An antibody Fv against a helix-turn-helix regulator

A phenylalanine stands at the start of an early helix in this target, a helix-turn-helix transcriptional regulator from Azospirillaceae, offering a large aromatic ring directly beside a charged arginine. The structures and binding effects described here all come from a prediction model, so they are informed guesses and not measurements.

Target sequence: MTVTLTFREAECLRLLAEGEGVKHIAFELGIKPKSVDAYLLRARRKLGAKTSTHAVAVAMSMGLLKP

Starting Fv: VH: QVQLVQSGAEVKKPGSSVKVSCKASGYTFTSHQINWVRQAPGQGLEWMGRILPDSGSADYNGKFKGRVTITADKSTSTAYMELSSLRSEDTAVYYCARLYDPDYYFDYWGQGTLVTVSS VL: DIVMTQTPLSLPVTPGEPASISCRSSKSLVVLPGVTALYWYLQKPGQSPQLLIYQVSNRLSGVPDRFSGSGSGTDFTLKISRVEAEDVGVYYCAQALSRPYTFGGGTKVEIK

Numbering is sequential along each chain. Binder residues carry the prefix VH or VL, and unprefixed residues belong to the target. Each trial mutates the running best, initially the starting Fv, and is compared with it.

The first trial is VH D103Q in CDR-H3. The aspartate has no assignable contacts, because the starting Fv cannot be placed reliably on the target. The mutation is predicted to help binding and becomes the running best. The glutamine lies against T6 and hydrogen-bonds to the backbone of F7. Its longer, neutral side chain may settle more easily at the start of this helix.

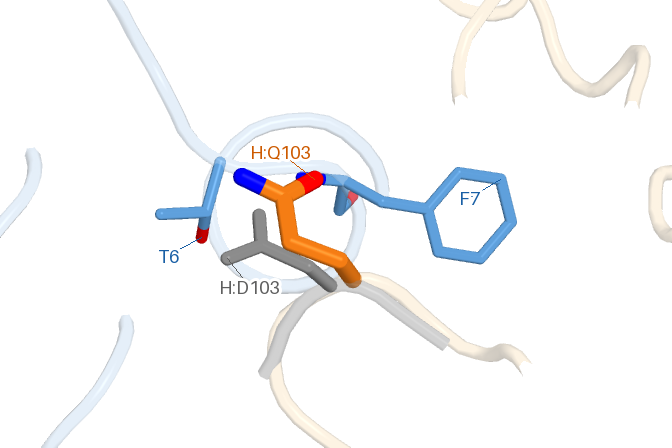
VH D103Q beside T6 and F7, with the old side chain gray, the new one orange and target residues blue. Each close-up shows one of several predicted models, with close polar atoms joined by dashes; the discussion ignores those that don't recur across predictions.

The next trial combines VH L99I, at a leucine that grazes R8, with VL A37L, at an alanine resting against F7. Given these mutations, the variant is expected to fall far short of the running best. It has no dependable binding mode. Leucine may crowd the F7 ring, although the branched isoleucine could also disturb the base of CDR-H3.

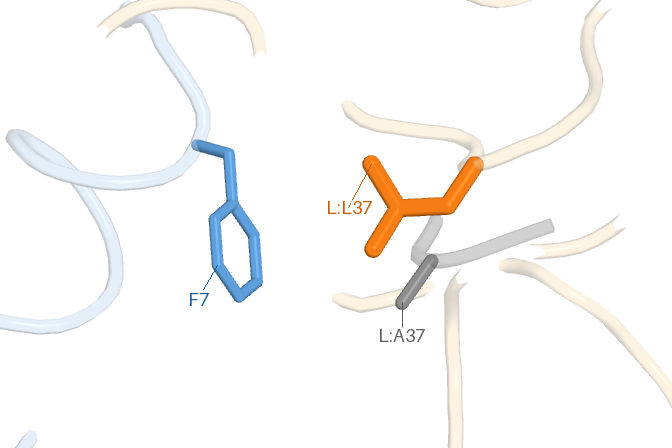
VL A37L beside F7.

VH R50L/VL R99L replaces arginines that lightly touch G30 and E28, respectively. Once this variant is considered, binding is expected to decrease sharply, and the model cannot settle on a complex. Such faint contacts hardly explain the loss, though leucine may be a poor match for the carbonyls and acidic side chain nearby.

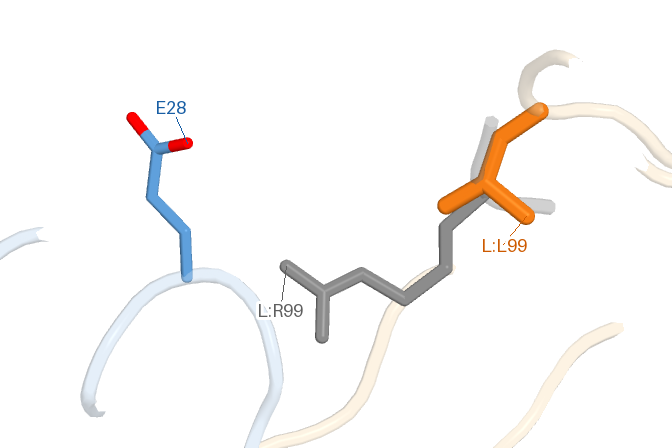
VL R99L beside E28.

In VH D101V/VL L32G, the aspartate being replaced forms a salt bridge with R8 and a hydrogen bond with Y39, while the leucine contacts A10, R14 and L65. The pair is predicted to hurt binding severely, leaving the orientation of the Fv uncertain. Valine cannot pair with a charge and glycine has no side chain to bury, so either could be responsible.

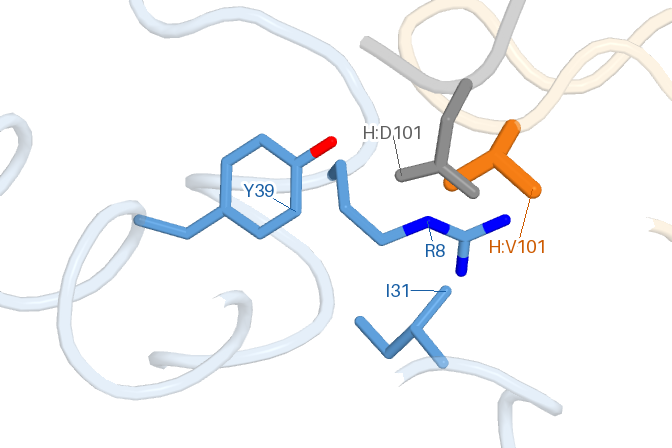
VH D101V with R8, I31 and Y39.

VH L52N/Q103D changes a leucine lying against G30 and reverts the glutamine that contacts T6 and F7. This variant is expected to roughly equal the running best and is not kept. VH N52 hydrogen-bonds to the G30 backbone, and VH D103 retains the bond to F7 but loses the T6 contact. VH R50 gains bonds to the E28 and L29 backbones while approaching the like-charged R8. Glutamine is thus not essential here, perhaps because the added hydrogen bonds compensate.

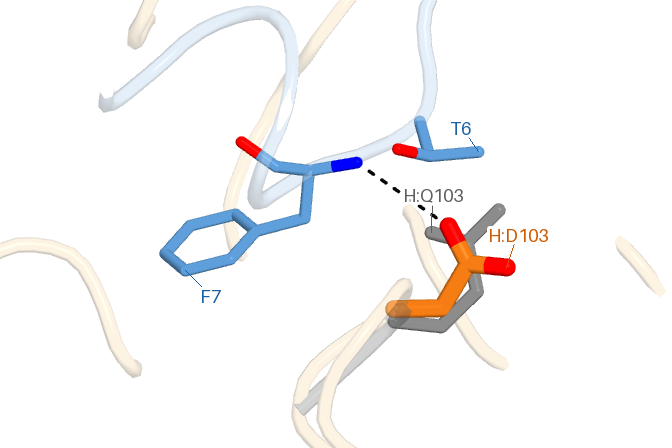
VH Q103D beside T6 and F7.

VH D101Y/VL L32I again alters the aspartate paired with R8 and Y39 and the leucine against A10, R14 and L65. Binding is expected to drop steeply, and no reliable complex emerges. Both trials that remove this aspartate fare badly, suggesting that its charge matters, but both also change VL L32.

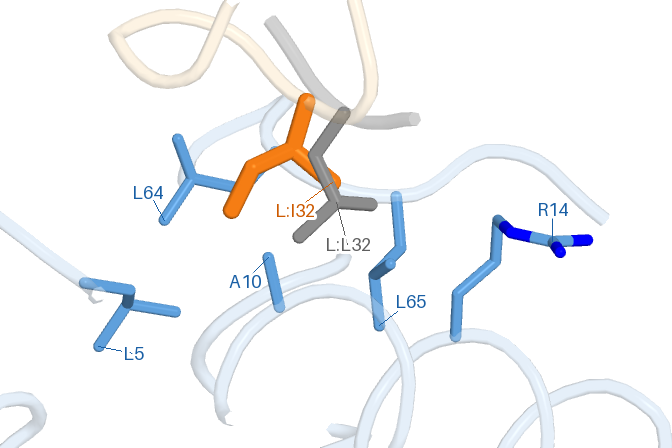
VL L32I among L5, A10, R14, L64 and L65.

VH P102G/VL L32M pairs another change to that leucine with one at a proline that touches Y39 and makes backbone hydrogen bonds with F7 and R8. The combination is predicted neither to help nor to hurt appreciably, and the running best stands. Glycine keeps only the R8 bond, while methionine contacts L5, A10 and L65. A flexible hydrophobic side chain appears able to stand in for the leucine.

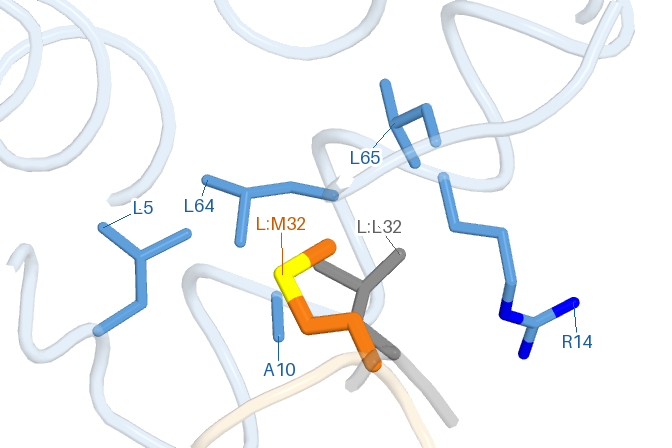
VL L32M among L5, A10, R14, L64 and L65.

VH P102N changes the same proline alone, at its contacts with F7, R8 and Y39. The variant is expected to surpass the running best and takes its place. Asparagine preserves those contacts, nestles against T6, and hydrogen-bonds to it through both backbone and side chain. A small amide probably suits this spot because it adds polar bonds with little extra bulk.

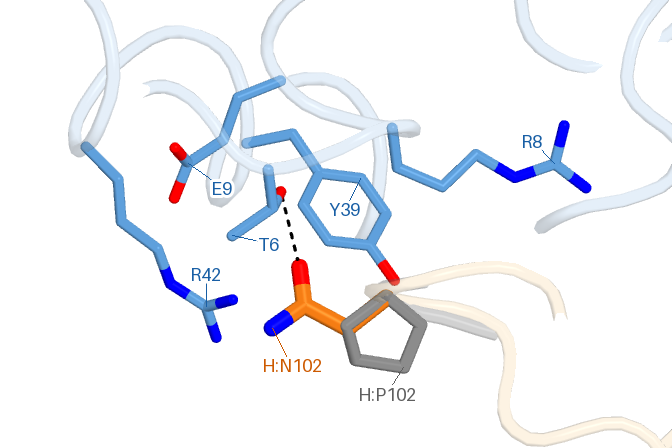
VH P102N with T6, R8, E9, Y39 and R42.

VL Q55Y replaces a CDR-L2 glutamine that only brushes L5, T6 and F7. Binding is expected to decrease greatly relative to the running best, and the Fv loses its defined placement. A rigid aromatic ring may be too large for the space beside F7.

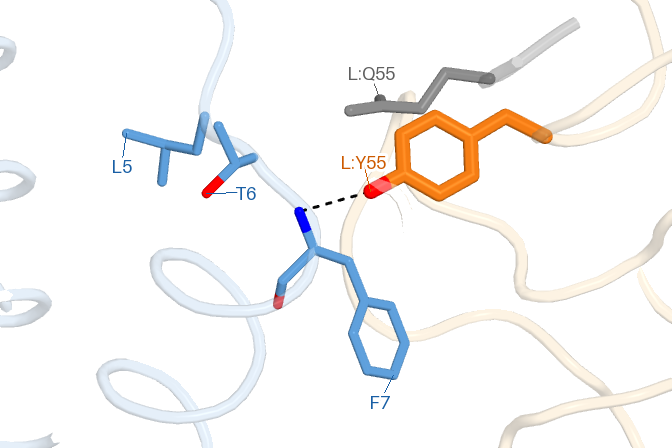
VL Q55Y beside L5, T6 and F7.

VH N102R replaces the asparagine that bonds to T6, F7 and R8 and touches Y39. The mutation is predicted to hurt binding badly. Arginine still contacts T6 and Y39 and keeps the backbone bond to R8, but the bonds to T6 and F7 disappear. Its positive charge also lies close to R42, so repulsion probably compounds the loss.

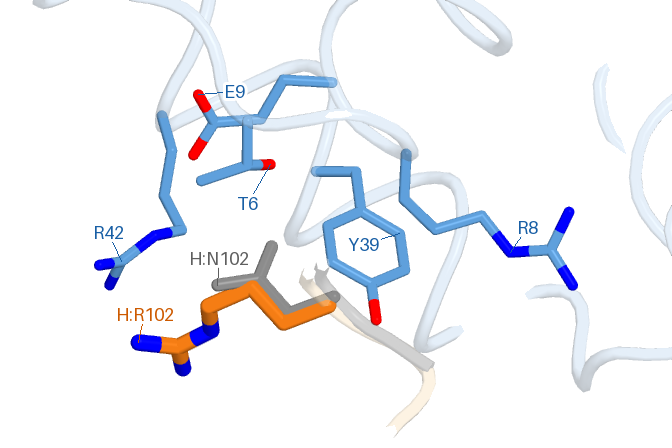
VH N102R with T6, R8, E9, Y39 and R42.

VL V31I/P33A alters CDR-L1, where the valine contacts F7, A10 and E11 and the proline touches L64. Given these mutations, the variant is expected to outperform the running best, and both are carried forward. Isoleucine keeps the same partners, while alanine stays against L64 and adds a backbone hydrogen bond to it. Elsewhere, VL A96 meets F7 and VH N102 bonds to R42. Replacing proline frees a backbone NH, a plausible source of the gain, though neither mutation is tested alone.

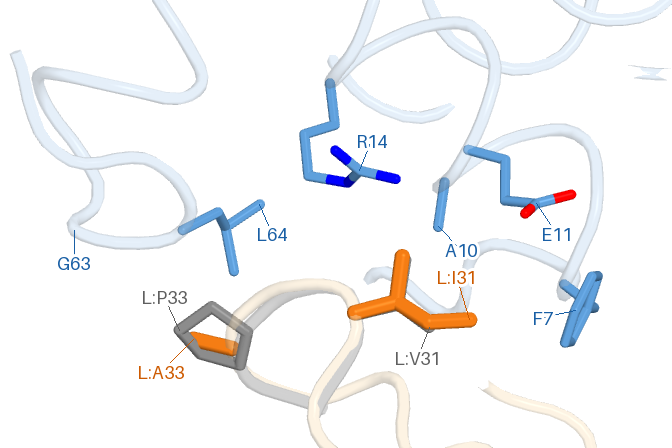
VL V31I/P33A with F7, A10, E11, R14, G63 and L64.

VL V35I/Y39G changes a valine seated against L5 and A10 and a tyrosine at the margin of F7. Binding is expected to decrease heavily, with no trustworthy arrangement of the complex. Isoleucine may overfill its space, or removing the tyrosine may leave a cavity that unsettles the neighboring loops.

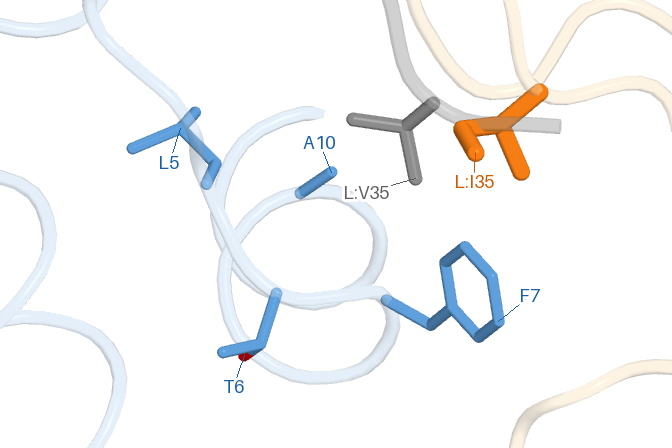
VL V35I with L5, T6, F7 and A10.

VL A33S/R99K changes the alanine bonded to L64 and an arginine that now lacks a persistent partner. The pair is predicted to leave binding about the same and is not adopted. Serine reproduces the L64 contacts, and lysine likewise finds no lasting partner. This is consistent with a bond to L64 that depends on the backbone, which alanine and serine share.

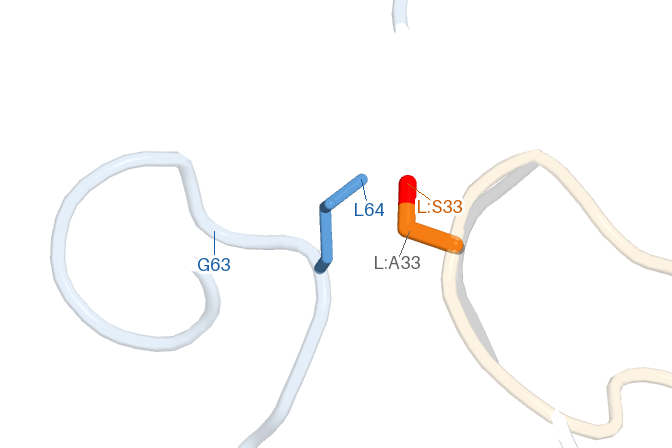
VL A33S beside G63 and L64.

VL L32F/Y101R replaces the leucine, now against L5, A10, L64 and L65, and a tyrosine with no stable target contact. The variant is expected to surpass the running best and succeeds it. Phenylalanine retains those neighbors and reaches L13 and A59, whereas the arginine sits near the like-charged R8. VH Q33 gains backbone partners in L29 and G30, and VH R50 gains one in F27. Lost are the VH D54 salt bridge to K32 and the contacts of VL I31 with E11 and VL A37 with F7. Fuller occupation of the hydrophobic pocket is the likeliest benefit, but it is not isolated.

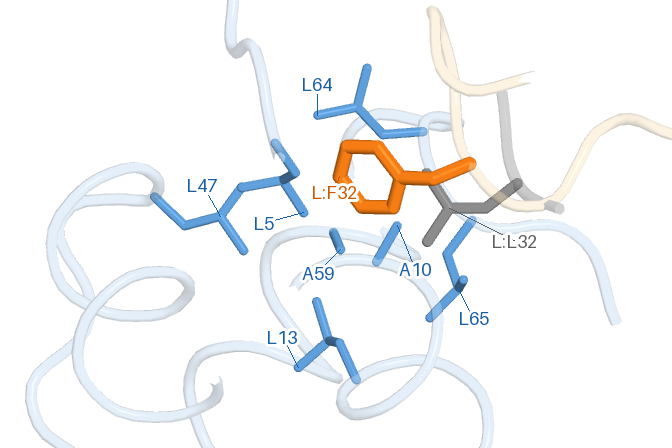
VL L32F among L5, A10, L13, L47, A59, L64 and L65.

VH S31D/VL Q55I changes a serine with no lasting contact and the glutamine that grazes F7. Binding is expected to increase, and both mutations are kept. Aspartate forms a salt bridge with K32, isoleucine rests against F7, and VL A37 regains the ring, while VH R50 loses its bond to F27. Either the charge pairing or a compact nonpolar neighbor for F7, smaller than the earlier tyrosine, could account for the gain.

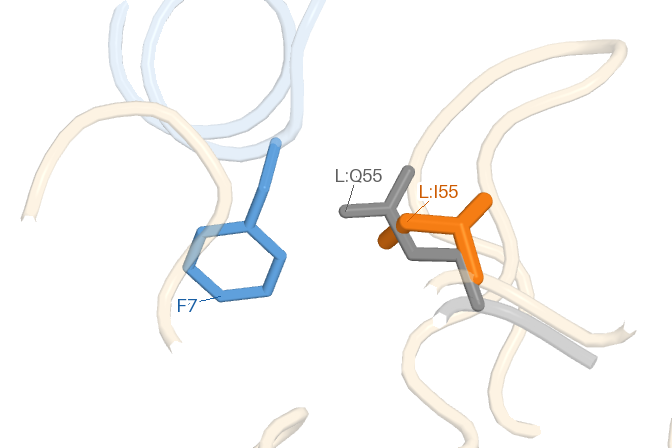
VL Q55I beside F7.

This last variant is the best overall. It carries VH S31D/P102N/D103Q and VL V31I/L32F/P33A/Q55I/Y101R, has a confidently modelled interface, and is predicted to bind far better than the starting Fv.

Final Fv: VH: QVQLVQSGAEVKKPGSSVKVSCKASGYTFTDHQINWVRQAPGQGLEWMGRILPDSGSADYNGKFKGRVTITADKSTSTAYMELSSLRSEDTAVYYCARLYDNQYYFDYWGQGTLVTVSS VL: DIVMTQTPLSLPVTPGEPASISCRSSKSLVIFAGVTALYWYLQKPGQSPQLLIYIVSNRLSGVPDRFSGSGSGTDFTLKISRVEAEDVGVYYCAQALSRPRTFGGGTKVEIK

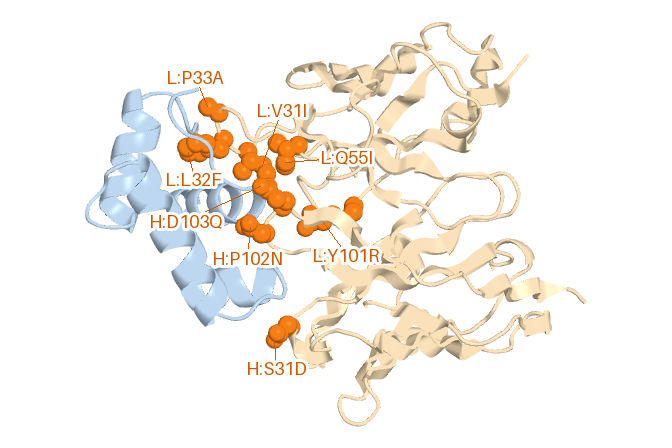
The final complex, with the target pale blue, the binder pale orange and side chains that differ from the start as orange spheres.

The predictions favor a binder that encloses F7 with compact nonpolar side chains, here VL I31, A37, I55 and A96, alongside VH Y104. They also favor a large hydrophobic residue such as VL F32 in the pocket formed by L5, A10, A59, L64 and L65, with VL V35 beside it and a free backbone NH at VL position 33 for bonding to L64.

On the polar side, the favored arrangement has acidic side chains at VH positions 101 and 31, facing R8 and K32, and amides at VH positions 102 and 103 along T6 and the F7 and R8 backbone. VH Q33 bonds to the L29 and G30 backbones, and in the final model VL R99 pairs with E28.

The clearest things to avoid, by these predictions, are an aromatic ring at VL position 55 and a positive charge at VH position 102, near R42. Removing the aspartate opposite R8, enlarging VL A37 or V35, stripping VL Y39, and exchanging VH R50 and VL R99 for leucine also look unfavorable, although that evidence comes only from paired mutations.